Modelling an antibody against ribosomal protein uS15

A lysine on one of the target's helices has the starting antibody gathered around it, with loops from both chains touching this single residue. The target is uS15, a small ribosomal subunit protein from Verrucomicrobiota, and the binder is an antibody Fv. Every structure and every verdict on binding here comes from computation, with no experiment behind it.

The target sequence: MTQGIDKQQIIEDFKINPKDTGSSEVQIALVTARIKHLTGHLKLHPKDFHSRKGLIALTNLRRKHLNYLKKKDLEKYNDMLQRLSLRR

The starting design: VH: EVQLVESGAEVKKPGASVKVSCKASGYTFTDYRLHWVRQAPGQRLEWMGWINTSSGTTKYSQKFQDRVTITRDTSASTAYMELSSLRSEDTAIYYCARPRLFKGLDGDDDEEDTQSYWGQGTLVTVSS VL: QSALTQPASVSGSPGQSITISCTGTSSDTRFDNYVSWFQQHPGKAPKLMLYDVIDRPSGVSSRFSGSKSGNTASLTISGLQAEDEADYYCSSQRINGELVFGGGTKLTVL

Co-folded model of the target and the binder:
Amino acid sequence: MTQGIDKQQIIEDFKINPKDTGSSEVQIALVTARIKHLTGHLKLHPKDFHSRKGLIALTNLRRKHLNYLKKKDLEKYNDMLQRLSLRR
Amino acid sequence: EVQLVESGAEVKKPGASVKVSCKASGYTFTDYRLHWVRQAPGQRLEWMGWINTSSGTTKYSQKFQDRVTITRDTSASTAYMELSSLRSEDTAIYYCARPRLFKGLDGDDDEEDTQSYWGQGTLVTVSS
Amino acid sequence: QSALTQPASVSGSPGQSITISCTGTSSDTRFDNYVSWFQQHPGKAPKLMLYDVIDRPSGVSSRFSGSKSGNTASLTISGLQAEDEADYYCSSQRINGELVFGGGTKLTVL
Repeated sequence: MTQGIDKQQIIEDFKINPKDTGSSEVQIALVTARIKHLTGHLKLHPKDFHSRKGLIALTNLRRKHLNYLKKKDLEKYNDMLQRLSLRR
Repeated sequence: EVQLVESGAEVKKPGASVKVSCKASGYTFTDYRLHWVRQAPGQRLEWMGWINTSSGTTKYSQKFQDRVTITRDTSASTAYMELSSLRSEDTAIYYCARPRLFKGLDGDDDEEDTQSYWGQGTLVTVSS
Repeated sequence: QSALTQPASVSGSPGQSITISCTGTSSDTRFDNYVSWFQQHPGKAPKLMLYDVIDRPSGVSSRFSGSKSGNTASLTISGLQAEDEADYYCSSQRINGELVFGGGTKLTVL
């Protein structure tokens, strides 16, 4: 059974308006879900160096989106950290 | 040391409301969201909602969204959960909880960030 | 709504190992990477025993270990002791912060 990331549900949970599919909030949530999935995989397969490189890339991408949101709207940035259980 | 201290037990009649408080200490209140979770006697844990303690934004369980209100007072480092239109099946222990943070593979754990902290629980009894 | 399914009860003798399962419903449960386990003694708040499937908070005995296969996470308690008798709940956190709990498993020792 394939355990995939439910992109539609994440978009629904994080959209900032009914048509939002690409806001910083949606993008940070989608990338975070991918990071969490890949992190769990690597806990069970620690020598999968290909996946580890992918995780680093995703972490950098999330940082880029978070930095943009922080500059644009500090309150939304803080809100997203709490919603996603992320360290400051 | 992180502590969550809840208000005392309550006895209510059907149709009334109850407001339970959760005072946090030992950490920066606005850095962590707080959850409310209840447990009826002999029953499973049941998530009610969370509050972003910095912004006051909330998310509620679909089951409770019409009757629950979660608020906070940042100057008192205190969160509140109010449940209205009480019924006998709302008899339960109500917990506040501070969740752990997401841990990456190569981030070193701060023991505080990887712990889950719970209040002592507040018994609310709804009887006619 | 999605649920996490646990057996209602499990039992073992002192010194034995036991395993408690926690199964998510379908591929949309979102517990696959972030299952936590809580121990609850009567009249007490839940205590976190495992998080992120396999990790233990400081102060939790290495007798408690976790694993996952597909949609099923497992808590294993080795060297069973009388104080392990309690209710055990698995939990998952959805990306939006929503918590999902299993129905709980009563562990009886002896």

Binder residues carry HC or LC for heavy or light chain, and unlabelled residues belong to the target. Numbering runs sequentially along each chain. Our lysine is Lys36, and the site also includes the target's tail, around Gln82, Ser85 and Arg87. Each candidate is built on the reference, the best design so far, and compared with it.

We begin with glutamine in place of HC Asp31, and in the model this candidate seems to bind about as strongly as the reference. The aspartate, in CDR-H1, forms a salt bridge with Arg88, while the neutral glutamine simply rests against it. That charge pair at the target's very end appears dispensable. The starting design remains the reference.

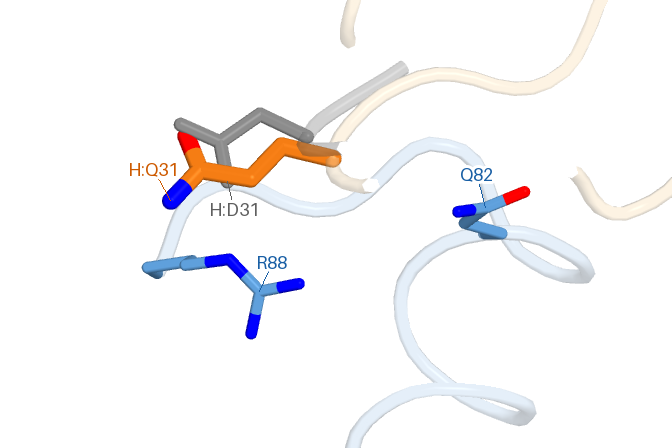
Glutamine in place of HC Asp31 near Gln82 and Arg88, with the old side chain gray, the new one orange and target residues blue. In every panel, a dashed line is a polar contact in that particular model; the text counts only contacts that most of the models share.

In CDR-L1, histidine in place of LC Arg30 with glycine in place of LC Asp32 appears neutral for predicted binding. The arginine hydrogen-bonds to the Gly4 backbone and lies against Ile5 and Asp6. Histidine bonds to the Gln3 backbone instead and touches Gly4 and His37, while glycine gives up the aspartate's bond to His37. This edge seems to accept either arrangement, and neither swap is kept.

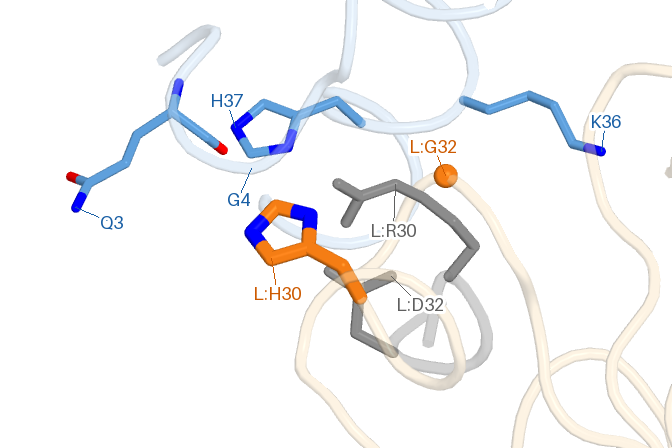
Histidine in place of LC Arg30 and glycine in place of LC Asp32 near Gln3, Gly4 and His37, with the old binder laid onto the new pose.

Tyrosine in place of LC Asn33, together with arginine in place of LC Gln93, is predicted to leave the antibody less able to bind. The asparagine's hydrogen bond to the Lys36 backbone goes, as does the glutamine's to Ser85, and the arginine brings positive charge close to Lys36. The pose shifts, and HC Phe102 loses its backbone bond to Ser85. Repulsion is a plausible cause, though the swaps cannot be separated. Both are dropped.

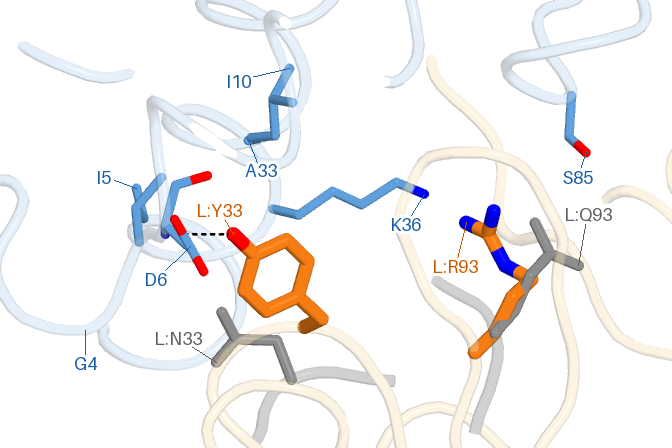
Tyrosine in place of LC Asn33 and arginine in place of LC Gln93, with Lys36 and Ser85 among the target residues.

For glutamate in place of HC Arg33 and serine in place of HC Asn52, the computed result is parity with the reference. Glutamate loses the arginine's bonds to Ser85 and the Gln82 backbone, but still holds Gln82 through its own backbone. Serine, in CDR-H2, keeps the bond to Asp79 and adds one to Gln82, which may compensate. The reference stands.

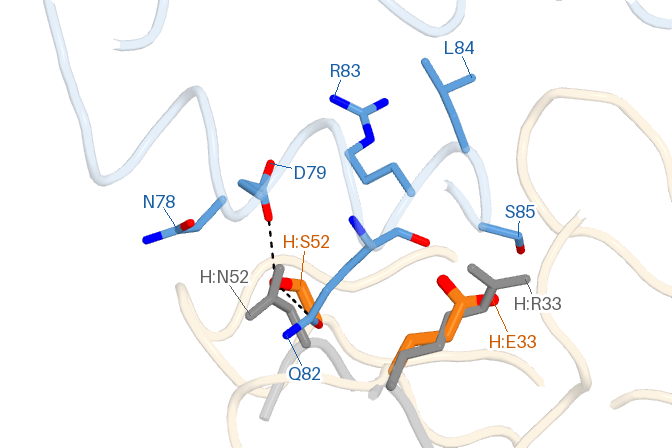
Glutamate in place of HC Arg33 and serine in place of HC Asn52 beside Asp79, Gln82 and Ser85.

With phenylalanine in place of HC Leu101 and leucine in place of LC Asn96, the modelled antibody seems to bind far less strongly. In the reference, HC Leu101 of CDR-H3 sits against Ser85 and Arg87, and LC Asn96 of CDR-L3 bonds to Asp13 and touches Phe14. The candidate cannot be placed on the target reliably, so there are no new contacts to read. Crowding at the tail or the loss of a polar partner could be responsible. We discard both.

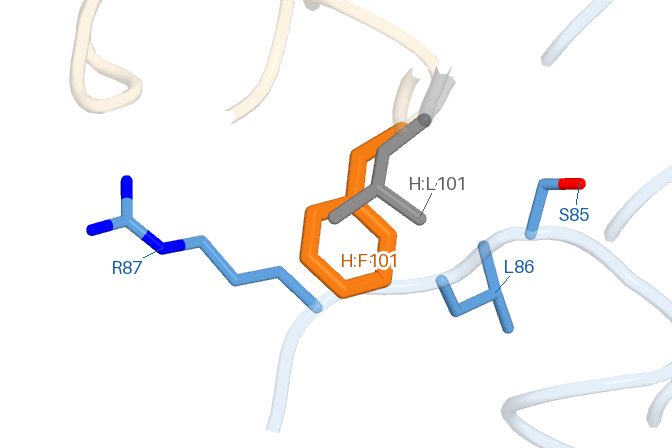
Phenylalanine in place of HC Leu101 near Ser85, Leu86 and Arg87.

Glutamate in place of LC Gln93, with alanine in place of LC Gly97, appears to boost predicted binding. The contacts do little to explain this. Glutamate loses the bond to Ser85, alanine only grazes Arg83 as glycine does, and LC Glu98 now lies near the similarly charged Asp13. Negative charge near Lys36 may help, or alanine may stiffen CDR-L3. The pair goes forward in the new reference.

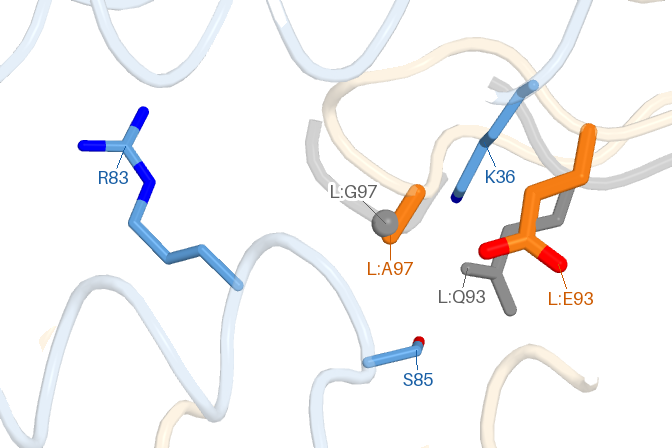
Glutamate in place of LC Gln93 and alanine in place of LC Gly97 near Lys36, Arg83 and Ser85.

Leucine in place of LC Tyr34 is expected to leave the antibody better able to bind. Tyrosine touches Lys36 and hydrogen-bonds to its backbone, whereas leucine gives up that bond and nestles against both Lys36 and Thr39. HC Phe102 gains contact with Ile35 and LC Asn33 bonds to His37, although LC Ile95 loses some packing. A compact, nonpolar side chain probably fits this helix face better than a ring does. This candidate becomes the reference.

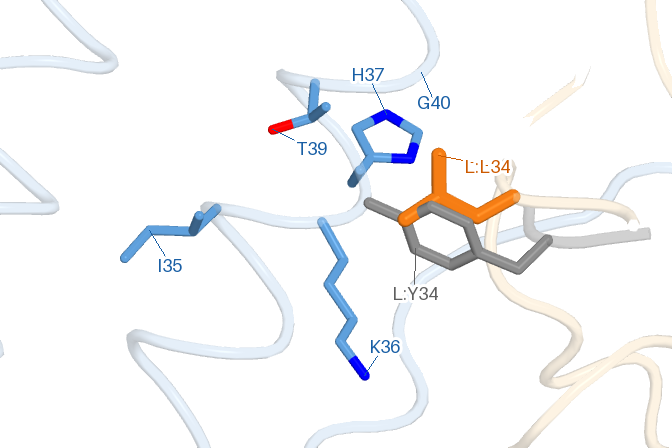
Leucine in place of LC Tyr34 beside Ile35, Lys36, His37 and Thr39.

For arginine in place of HC Thr57 and threonine in place of LC Phe31, predicted binding is level with the reference. HC Thr57 hardly reaches Asp79. The arginine forms a salt bridge with it but also presses against the positive Arg83, so attraction and repulsion may cancel. The light-chain swap gives up only a glancing touch on Gly4. Neither is kept.

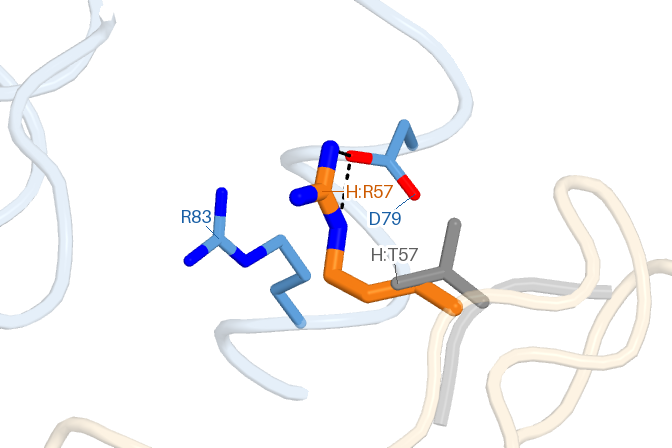
Arginine in place of HC Thr57 between Asp79 and Arg83.

A candidate with alanine in place of HC Arg33 and glycine in place of HC Leu101 seems, by prediction, to bind less strongly. Alanine retains the backbone's hold on Gln82 but loses the arginine's side-chain bonds, and glycine scarcely reaches Ser85 or Arg87. The pose moves, and HC Leu105 comes away from Thr39, Leu42 and Lys43. Removing the leucine may loosen CDR-H3, but this pair alone cannot establish that. We keep the reference.

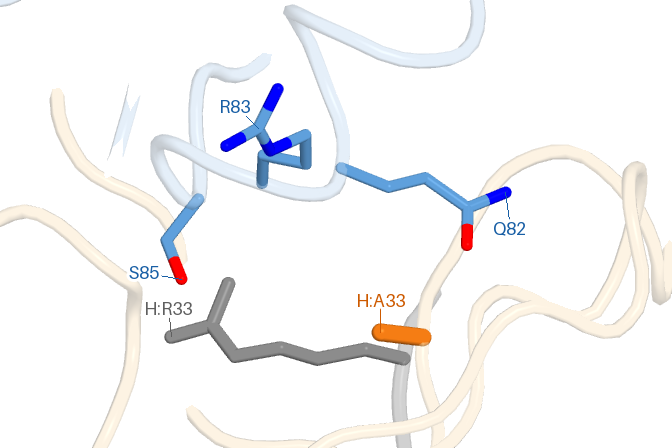
Alanine in place of HC Arg33 near Gln82, Arg83 and Ser85.

Tryptophan in place of both LC Leu34 and LC Asp52 appears to compromise modelled binding. The first ring keeps the leucine's contact with Lys36 but loses Thr39. The second, in CDR-L2, spreads across Lys36, Thr39, Gly40 and Lys43, where the aspartate only brushes Lys43. HC Phe102 also loses Thr39. The rings may crowd the helix, and an acid near Lys43 is gone too. Both swaps are set aside.

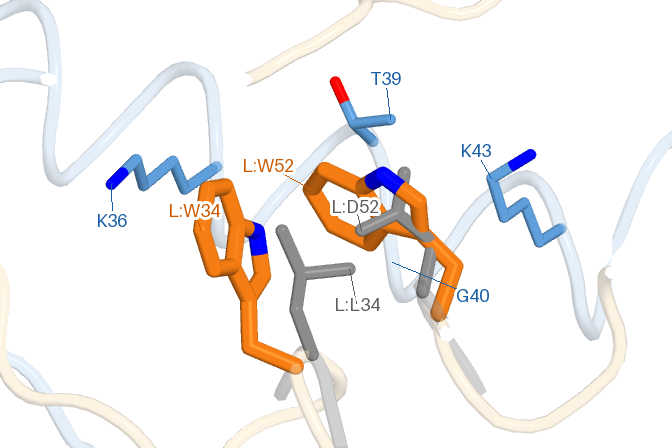
Tryptophan in place of LC Leu34 and LC Asp52 along Lys36, Thr39, Gly40 and Lys43.

Leucine in place of LC Phe31 is predicted to leave the antibody just as able to bind. The phenylalanine only skims Gly4, and leucine finds no lasting partner, so there is probably little to lose here. The reference is unchanged.

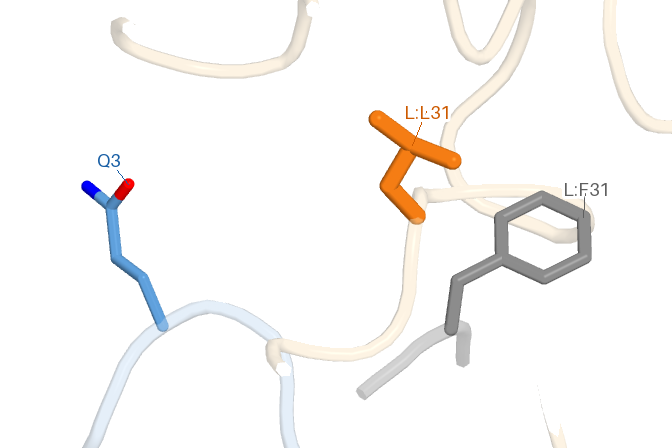
Leucine in place of LC Phe31, shown with Gln3.

With aspartate in place of HC Phe102, the computed outcome is parity. The ring lies against Ile35, Lys36 and Thr39. Aspartate trades that packing for a salt bridge with Lys36, and HC Leu105 loses Thr39 and Lys43, but the backbone bond to Ser85 survives. Charge pairing apparently makes up for the lost nonpolar contact. Phenylalanine stays.

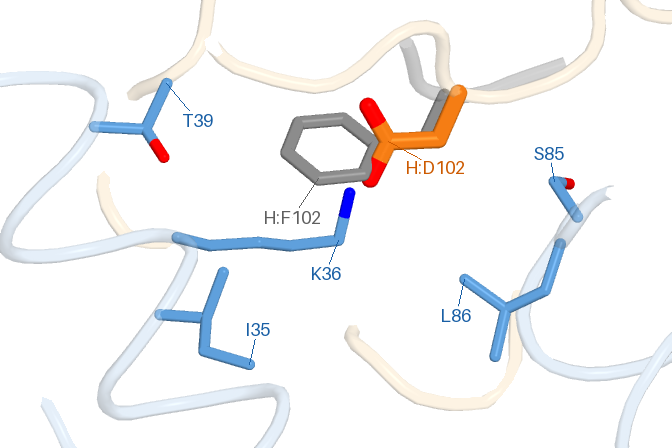
Aspartate in place of HC Phe102 among Ile35, Lys36, Thr39 and Ser85.

With aspartate in place of HC Ser54 and asparagine in place of HC Asp110, the model seems to bind about as strongly as the reference. Before and after, the first position only skirts Gln82 and the second only skirts Arg87. These small polar residues probably sit too far out to matter much, and we keep neither swap.

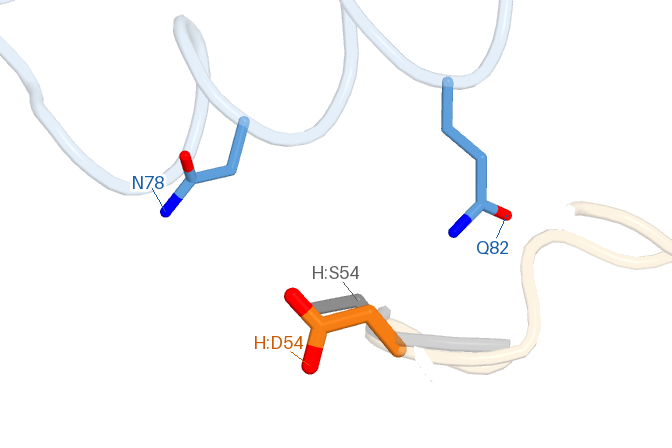
Aspartate in place of HC Ser54 near Asn78 and Gln82.

Alanine in place of HC Arg33, now with aspartate in place of LC Asn33, appears neutral in the prediction. Alanine again holds Gln82 without the arginine's side-chain bonds, and aspartate loses the asparagine's bonds to His37 and its contact with Gly40. Since alanine is tolerated here, suspicion for the earlier loss falls more heavily on glycine in place of HC Leu101. The reference carries on.

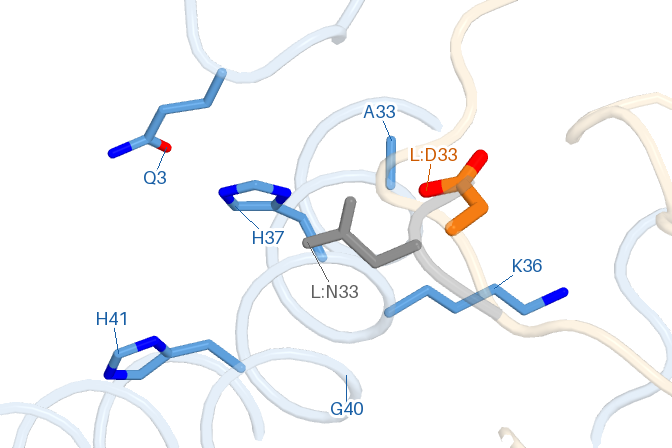
Aspartate in place of LC Asn33 near Lys36, His37 and Gly40.

Tyrosine in place of HC Arg33, with histidine in place of LC Phe31, is expected to leave the antibody far less able to bind. Tyrosine lies against Gln82 and Arg83 with none of the arginine's hydrogen bonds, not even the backbone bond that glutamate and alanine preserve. Histidine moves from the fringe onto Ile10, while LC Ile95 and LC Asn96 lose Phe14. Either swap could be the cause, and both are dropped.

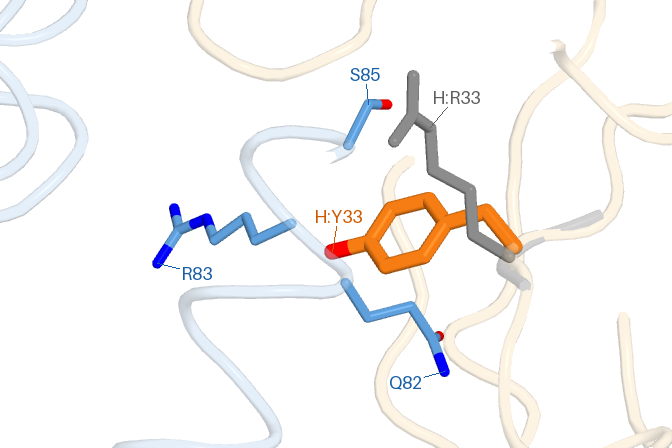
Tyrosine in place of HC Arg33 beside Gln82, Arg83 and Ser85.

For threonine in place of LC Phe31 on its own, predicted binding matches the reference. Threonine touches Ile5, where the ring only skims Gly4. Contact with this end of the target seems to add little, and the swap is not kept.

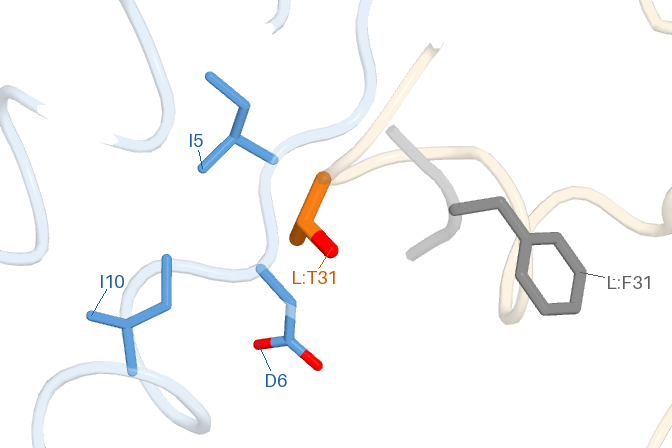
Threonine in place of LC Phe31 near Ile5, Asp6 and Ile10, with the old binder laid onto the new pose.

With threonine in place of HC Asn52 and tryptophan in place of HC Asp110, the modelled antibody seems to bind more strongly. Threonine keeps the bond to Asp79 and the contact with Gln82, and now packs against Asp79 too. Tryptophan lies against Arg87, which the aspartate hardly reaches, and aromatic rings are good partners for arginine's flat, charged tip. Elsewhere, HC Thr57 bonds to Asp79 and LC Glu93 forms a salt bridge with Lys36. The credit belongs to the pair, and both enter the reference.

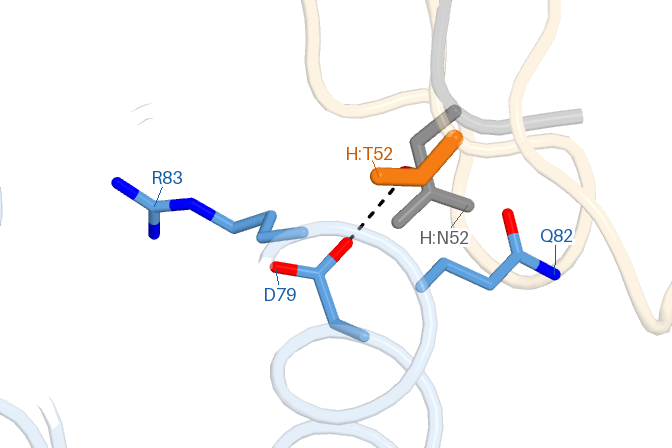
Threonine in place of HC Asn52 beside Asp79, Gln82 and Arg83.

Aspartate in place of both HC Ser54 and HC Glu111 appears to leave predicted binding unchanged. The first stays on the fringe of Asn78 and Gln82. The second, where glutamate has no stable contact, gains a salt bridge and a backbone bond with Arg87. These additions do not explain the tie, and the reference stands.

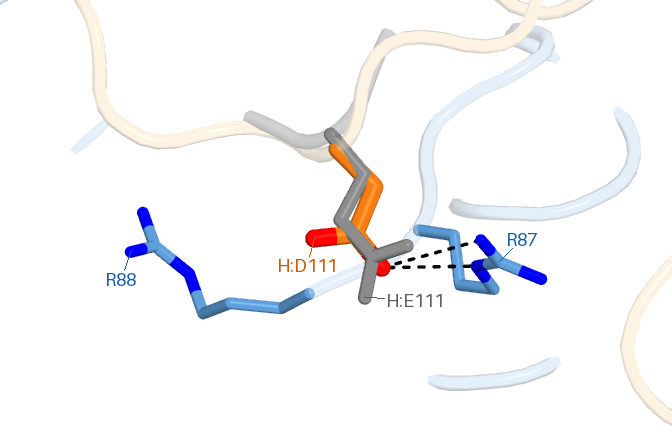
Aspartate in place of HC Glu111 near Arg87 and Arg88.

The best design overall therefore carries HC Thr52, HC Trp110, LC Leu34, LC Glu93 and LC Ala97. It is predicted to bind far better than the start, with a confidently modelled interface.

Its sequence: VH: EVQLVESGAEVKKPGASVKVSCKASGYTFTDYRLHWVRQAPGQRLEWMGWITTSSGTTKYSQKFQDRVTITRDTSASTAYMELSSLRSEDTAIYYCARPRLFKGLDGDDWEEDTQSYWGQGTLVTVSS VL: QSALTQPASVSGSPGQSITISCTGTSSDTRFDNLVSWFQQHPGKAPKLMLYDVIDRPSGVSSRFSGSKSGNTASLTISGLQAEDEADYYCSSERINAELVFGGGTKLTVL

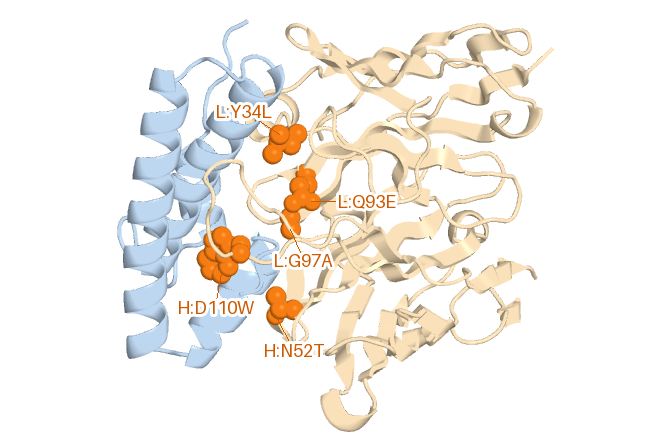
The final complex, with the target pale blue, the binder pale orange and side chains that differ from the start as orange spheres.

So what does this target want? On the helix bearing Lys36, the predictions favor compact nonpolar packing from LC Leu34, the one improvement isolated by a single swap, and acids facing the lysines: LC Glu93 at Lys36, and LC Asp52 and LC Asp55 at Lys43. HC Leu105 covers Thr39, Leu42 and Leu55. HC Phe102 bonds to the Ser85 backbone, and aspartate serves about as well there. LC Ile95 and the polar LC Asn96 cover the patch around Phe14.

Toward the tail, they favor small hydroxyl side chains around Asp79, as with HC Thr52, and an HC position 33 that preserves the backbone bond to Gln82. HC Leu101 and the aromatic HC Trp110 supply packing against Arg87.

The features to avoid are inferred from paired swaps: positive charge beside Lys36, large rings crowding that helix or replacing HC Arg33, and glycine or phenylalanine in place of HC Leu101. Extra salt bridges to the tail, or to Asp79, bring no predicted gain in these candidates.